# Side-chain replacements in a nanobody designed against a Gemmobacter protein

The target was an ATP-binding protein from Gemmobacter, possibly a single domain of it: MVFERSHFRADPVSVRAALQRFEQGSVLGPLGADHRDCVLLVLAEVLNNVAEHAYAGDAGPVAVALRLRGRSIEARVVDRGGVAPALGIGRACDPLALPEGGFGTGLIRTLASGICQESRMGCNILQFRMDVDNVA

The starting nanobody, numbered sequentially along its chain, was: EVQLQESGGGLVQAGGSLRLSCAASGSISGVLMIGWYRQAPGKQREVVAVIFRGGITKYVDSVKGRFTISRDNAKNTVYLQMNSLKPEDTAVYYCNVAGRSGYRLSEWGKGTLVTVSS

Folding the sequences together gives this model.
Amino acid sequence: MVFERSHFRADPVSVRAALQRFEQGSVLGPLGADHRDCVLLVLAEVLNNVAEHAYAGDAGPVAVALRLRGRSIEARVVDRGGVAPALGIGRACDPLALPEGGFGTGLIRTLASGICQESRMGCNILQFRMDVDNVA
Amino acid sequence: EVQLQESGGGLVQAGGSLRLSCAASGSISGVLMIGWYRQAPGKQREVVAVIFRGGITKYVDSVKGRFTISRDNAKNTVYLQMNSLKPEDTAVYYCNVAGRSGYRLSEWGKGTLVTVSS
Repeated sequence: MVFERSHFRADPVSVRAALQRFEQGSVLGPLGADHRDCVLLVLAEVLNNVAEHAYAGDAGPVAVALRLRGRSIEARVVDRGGVAPALGIGRACDPLALPEGGFGTGLIRTLASGICQESRMGCNILQFRMDVDNVA
Repeated sequence: EVQLQESGGGLVQAGGSLRLSCAASGSISGVLMIGWYRQAPGKQREVVAVIFRGGITKYVDSVKGRFTISRDNAKNTVYLQMNSLKPEDTAVYYCNVAGRSGYRLSEWGKGTLVTVSS
């Protein structure tokens, strides 16, 4: 079982740096390029949403954990923002706050499975899985 | 920044076929993902099909088996072959790309209208 986690501030520079570290990290680095790119794209969409919305424009903390389990990447993203756009899970509010006609929620739902979002104890938690059948 | 121009839309009878083209102003060989999206009147824009730089494709369930996304890096063009069209496929179709520098979609273009009549 391979896993990796990172904690950083939810601002665009830190998000980009974290994605680069995951790209070369122990979980995503060994994947075939397309599967790695797919995971990074979904992560980027999630993390950029946190950076833009969860802290009302301020940079707050975010944690990401990735795990390779069999032929799937399991991901968990946690923030402590006051704005909790939801995918309709738990005490979910409106759908994930992406621009109308935007890319995010539809793409996440098309590319990922097992999507679970909840807010508890001052944290917003998003979990999802992505199949990586062609792991090199 | 890559600029995109959609073309190939039109009016077609149910059961017919169309091929949409997405011409890029620059090289698409290095982008992470190129996709086709559609927006029917009064509905949210939804993903239809995506292709990654190594050739992996993904499709929304409603078009699997009927639509095929492909790319020609030498022509900086992505295609959406749409077969067995249904009235429900009527929408404005858009293409967009996601690059490595921001992991974000570019700006949306005007799209190309596809109308499928019964």

All structures and binding effects described here were computed, not measured.

## CDR2 and the target helix around C38

The first design made the replacement K58F in the binder's CDR2, where lysine had rested against target L111. With K58F in place, the binder was predicted to outperform the starting sequence, and it became the parent, the best design so far and the basis for the next. Phenylalanine kept L111 and also reached target C38. A ring probably suited this nonpolar patch better than a charged chain did.

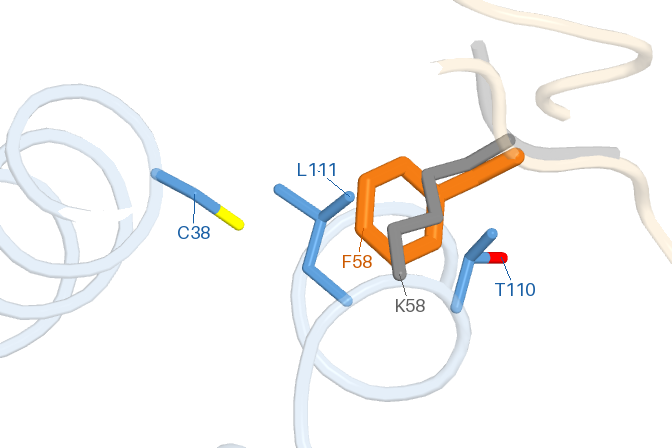
K58F beside target C38, T110 and L111, with the old side chain gray, the new one orange and target residues blue. Throughout, dashed lines are the polar contacts of just the one model drawn; some don't hold up in repeat predictions, and the text doesn't count them.

The second design combined G54R and F58Y. The G54 backbone had hydrogen-bonded to target D34, while F58 lay against C38 and L111. The pair was predicted to enhance affinity, and this design became the parent. R54 kept the backbone bond and packed against D34, binder R53 gained its own backbone bond to D34, and Y58 preserved the ring's contacts. A positive side chain plausibly suited the acidic surroundings, but this comparison could not separate the two replacements.

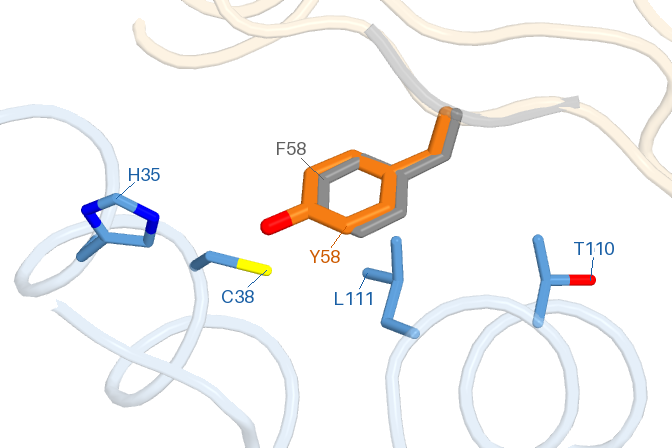
F58Y with target H35, C38, T110 and L111.

Next came F52I, at a CDR2 residue that touched target D34, D37, C38, L41 and L111. Predicted recognition of the target was far poorer, so F52 stayed. Isoleucine reached only D34 and C38, and binder R53 and R54 lost their backbone bonds to D34, despite new contacts elsewhere. The exact shape of phenylalanine probably both filled this site and positioned the loop.

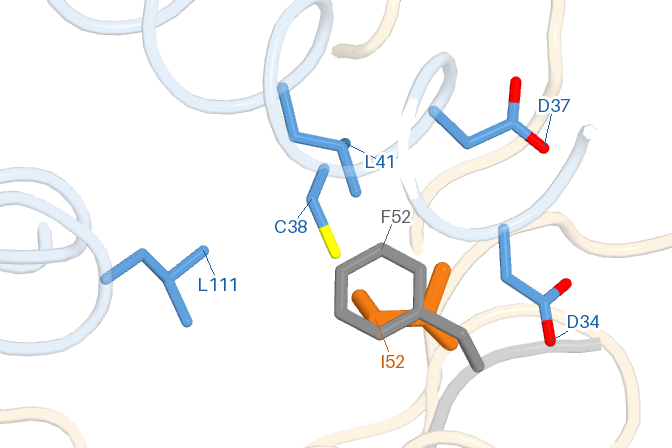
F52I among target D34, D37, C38, L41 and L111.

## CDR3 beside target F103

L105F replaced a binder leucine that lay against target F103. The modelled interaction kept about the strength of the parent, and the replacement was not carried forward. The ring added contact with target L41, while binder R104 lost its salt bridge to target E52. The site apparently accepted a larger nonpolar group without rewarding it.

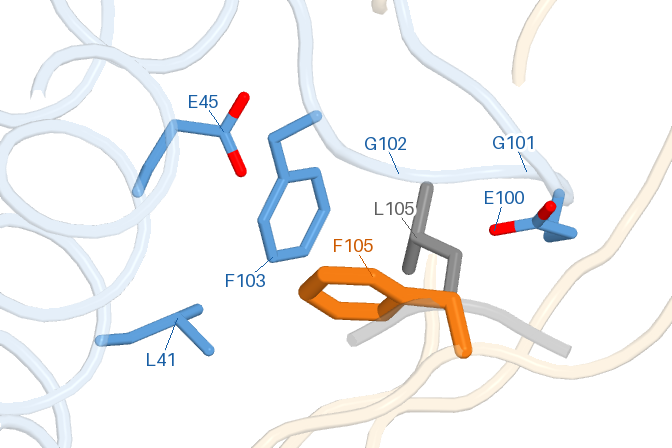
L105F near target L41, E45 and F103, with the old binder laid onto the new pose.

## CDR2 beside target D34 and H35

I56Y changed a binder residue that packed against target D34 and H35 and bonded to D34 through its backbone. Predicted engagement of the target waned sharply, and the design was set aside. Tyrosine held on to D34 but lost H35, the binder shifted its pose, and its Y58 left target C38. The long, rigid ring was probably too bulky for the original arrangement.

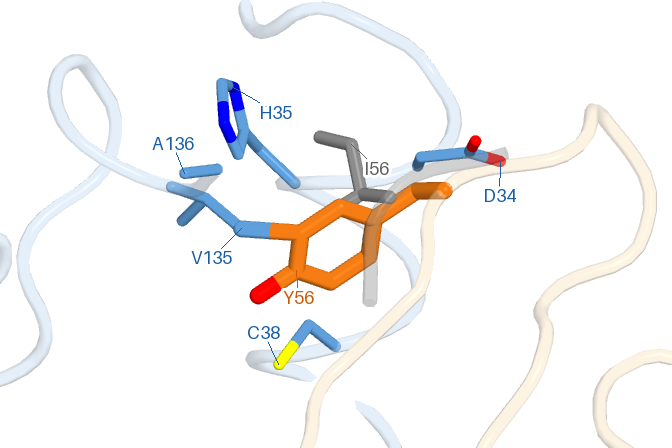
I56Y with target D34, H35 and C38.

I56L replaced the same isoleucine against D34 and H35. With I56L, the binder was expected to grip the target better, and it became the parent. Leucine made the same contacts, so these did not explain the gain. Moving the branch point one carbon away from the backbone may have eased the fit.

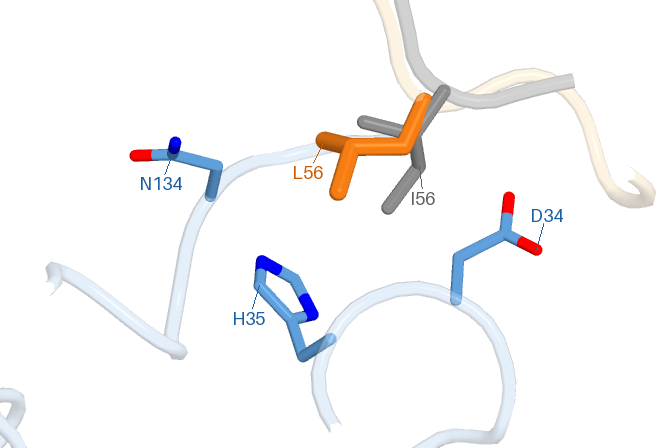
I56L beside target D34, H35 and N134.

T57A trimmed the neighbouring binder residue, which had no stable contact with the target. With alanine in place, the binder roughly matched the parent in predicted binding, and T57 was retained. Alanine made no lasting contact either, suggesting that this side chain contributed little to the interface.

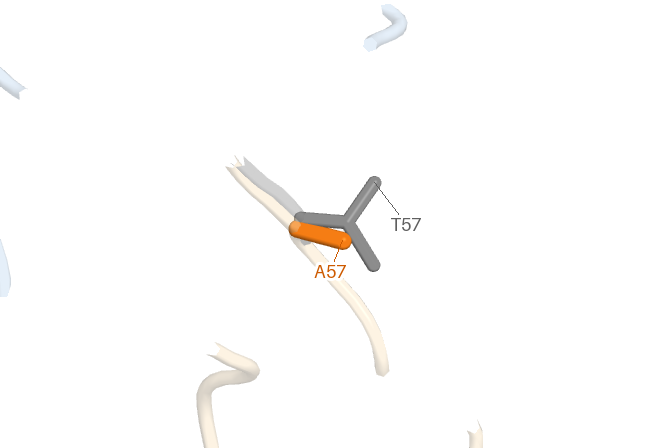
T57A, with no target residue close enough to draw.

## CDR3 beside target N48 and E52

R104Y removed a binder arginine that lay against target N48 and formed a salt bridge with E52. The replacement was predicted to be affinity-neutral and was not kept. Tyrosine packed on target F103 instead. Binder S101 and Y103 picked up N48, but Y103 lost target L19 and L40, and binder R100 lost its bridge to D37. The loop seemed to trade one set of contacts for another of similar worth.

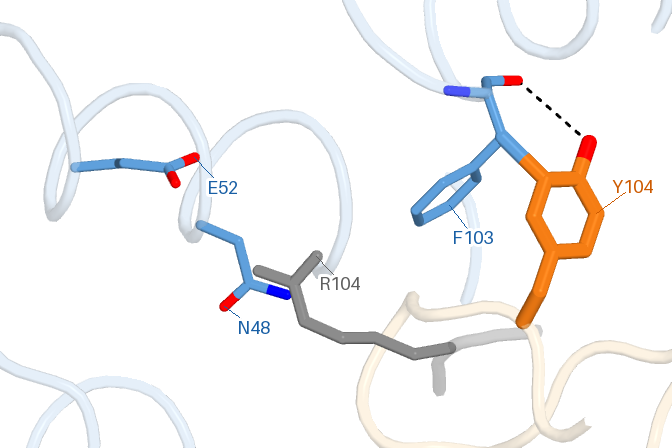
R104Y with target N48, E52 and F103.

## CDR2 between target D37 and L41

F52Y added a hydroxyl to the binder ring that now touched target D34, D37, C38 and L41. Modelled recognition was far poorer, and the parent stood. Tyrosine contacted only D34 and C38. Elsewhere in the binder, R53 lost its backbone bond to D34, Y58 lost C38, and R100 lost its bridge to D37. Together with F52I, this suggested a snug site where neither a smaller branched chain nor a longer, more polar ring could stand in for phenylalanine.

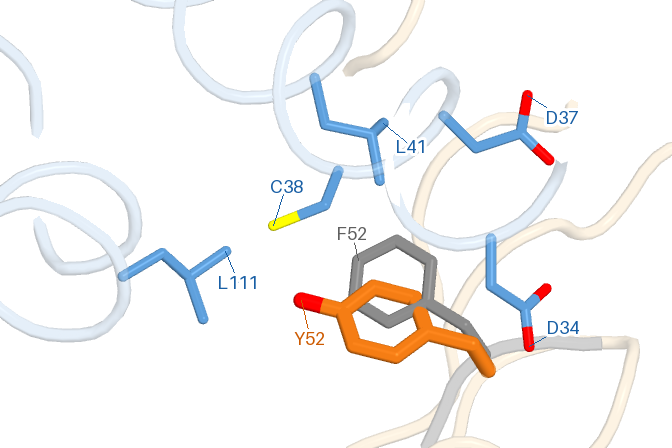
F52Y among target D34, D37, C38, L41 and L111.

## CDR3 across the target helices

Y103F removed the hydroxyl from a binder ring lying on target L19, L40, L41 and A44. The computed interaction was about as strong as the parent's, and tyrosine stayed. Phenylalanine preserved all of those contacts, so the ring probably did the work on this hydrophobic surface.

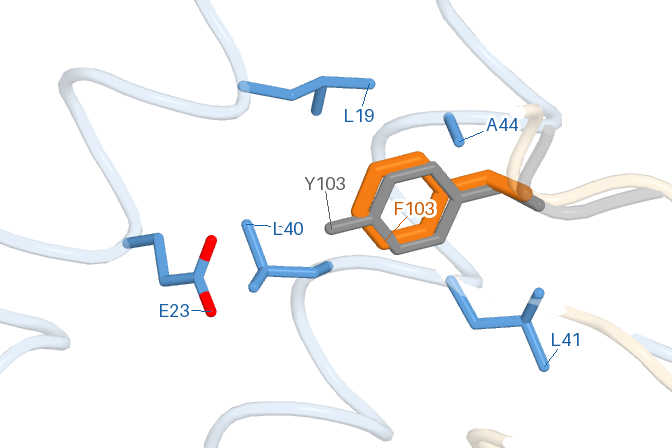
Binder Y103F with target L19, E23, L40, L41 and A44.

G102D put an acidic side chain on a binder glycine that only grazed target R16. Predicted engagement persisted essentially unchanged, and the replacement was dropped. Aspartate merely brushed target N48, and binder W108 lost contact with target F103. No salt bridge to R16 appeared, which may explain why the charge brought no benefit.

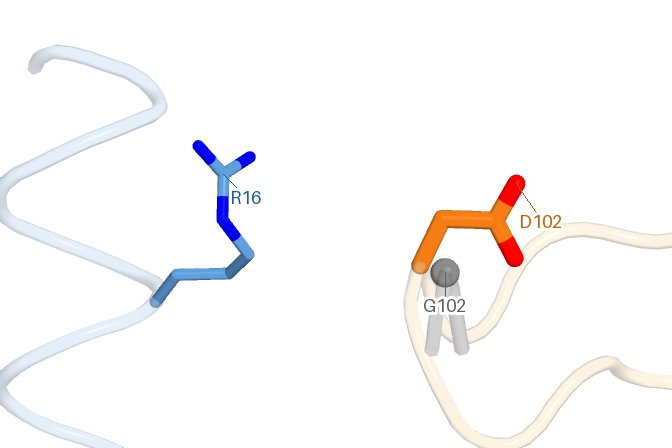
Binder G102D near target R16.

The next design paired Y58F in CDR2 with Y103F in CDR3. These binder tyrosines covered the target's C38/L111 patch and its L19/L40/L41/A44 surface, respectively. The binder was predicted to grip about as well as the parent, which was retained. Both rings kept their contacts. Since Y103F alone had been neutral, the hydroxyl at 58 also looked dispensable, indirectly pointing to G54R as the source of the second design's gain.

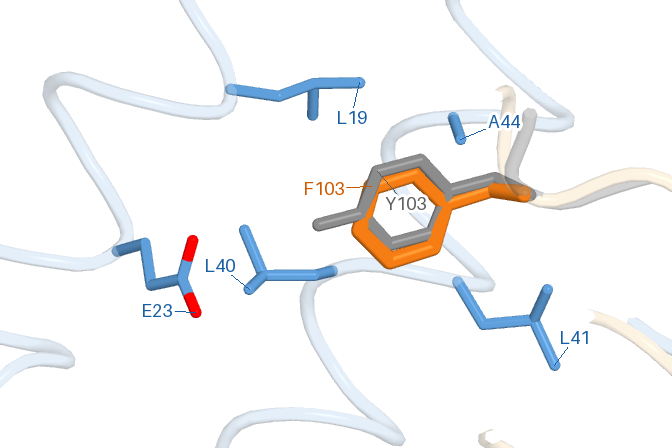
Binder Y103F in the paired design, with target L19, E23, L40, L41 and A44.

S101E and G102T were then made together. Binder S101 had bonded to target R16 through its backbone, and G102 had just skimmed that residue. With both in place, the binder matched the parent in predicted affinity, and neither was adopted. E101 kept the backbone bond, which needs no particular side chain, and T102 made no persistent contact. Binder Y103 gained R16 and a hydrogen bond to E23 but lost L41, while binder R53 came near the like-charged target R36. These changes may have offset one another.

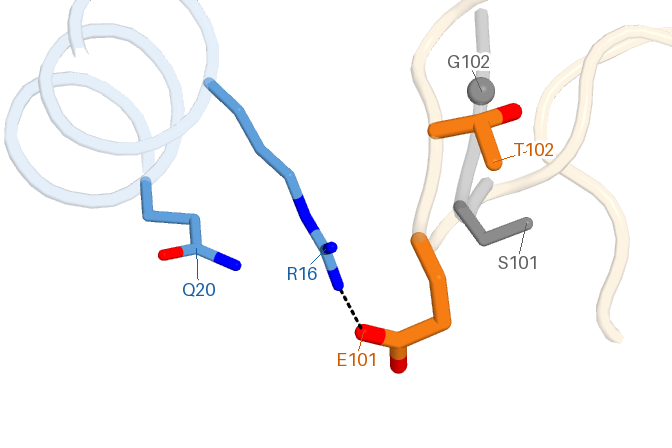
Binder S101E and G102T near target R16 and Q20.

R100Q removed the charge from a binder residue that formed salt bridges with target E23 and D37. It was computed to be affinity-neutral, and arginine stayed. Glutamine held no stable contact, and binder R104 lost N48. The lost contacts did not account for the outcome, although salt bridges often yield little net energy because the charges must give up water to pair.

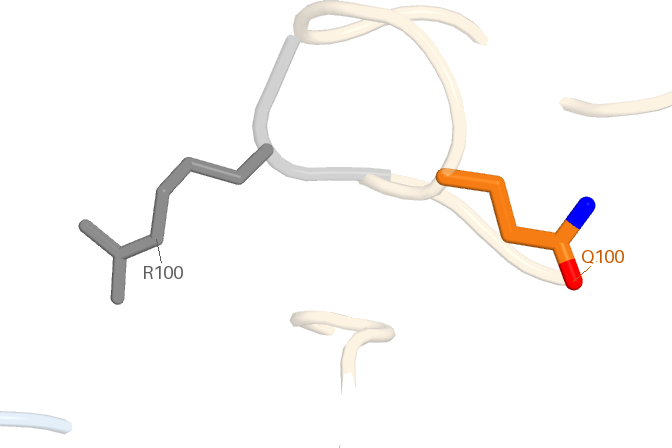
R100Q, with the old binder laid onto the new pose and no target residue close enough to draw.

L105M replaced the binder leucine against target F103. Predicted recognition was intact but no better, so the parent remained. Methionine made the same contact. With leucine, phenylalanine and methionine all equivalent, this position appeared tolerant of differing nonpolar shapes.

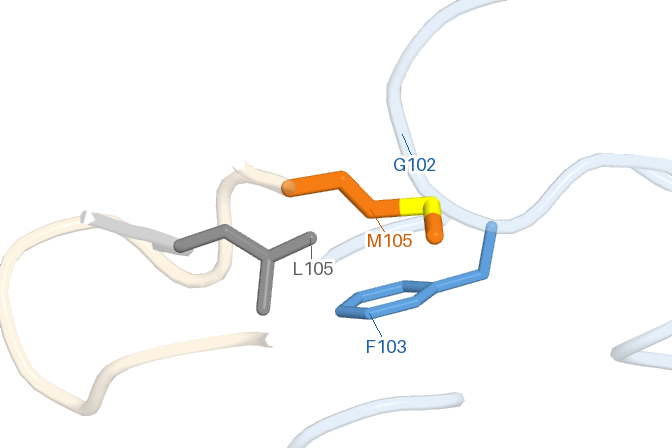
L105M beside target G102 and F103.

## What the predictions favored

The best design carried G54R, I56L and K58Y, all in CDR2. It had a confidently modelled interface and was predicted to bind far better than the start: EVQLQESGGGLVQAGGSLRLSCAASGSISGVLMIGWYRQAPGKQREVVAVIFRRGLTYYVDSVKGRFTISRDNAKNTVYLQMNSLKPEDTAVYYCNVAGRSGYRLSEWGKGTLVTVSS

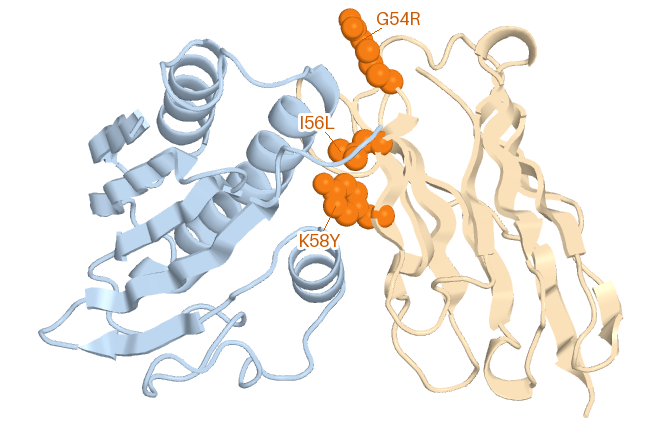
The final complex, with the target pale blue, the binder pale orange and side chains differing from the start as orange spheres.

The predictions favored a closely fitted CDR2 against the target helix bearing D34, H35, D37, C38 and L41. Binder position 52 needed phenylalanine, 56 did best with leucine, and 58 preferred an aromatic ring over C38 and L111, with or without a hydroxyl. The backbone of binder residues 53 to 56 bonded to D34, R53 bridged to D37, and arginine at 54 probably helped.

CDR3 was more permissive. Either tyrosine or phenylalanine served at binder position 103, several nonpolar side chains served at 105, and the salt bridges of R100 and R104 could each be given up. Binder L32, M33, Y37, V47 and W108 also made contact but were never varied. The replacements to avoid, by these predictions, were isoleucine or tyrosine at 52 and tyrosine at 56, which disturbed the CDR2 fit around D34 and C38.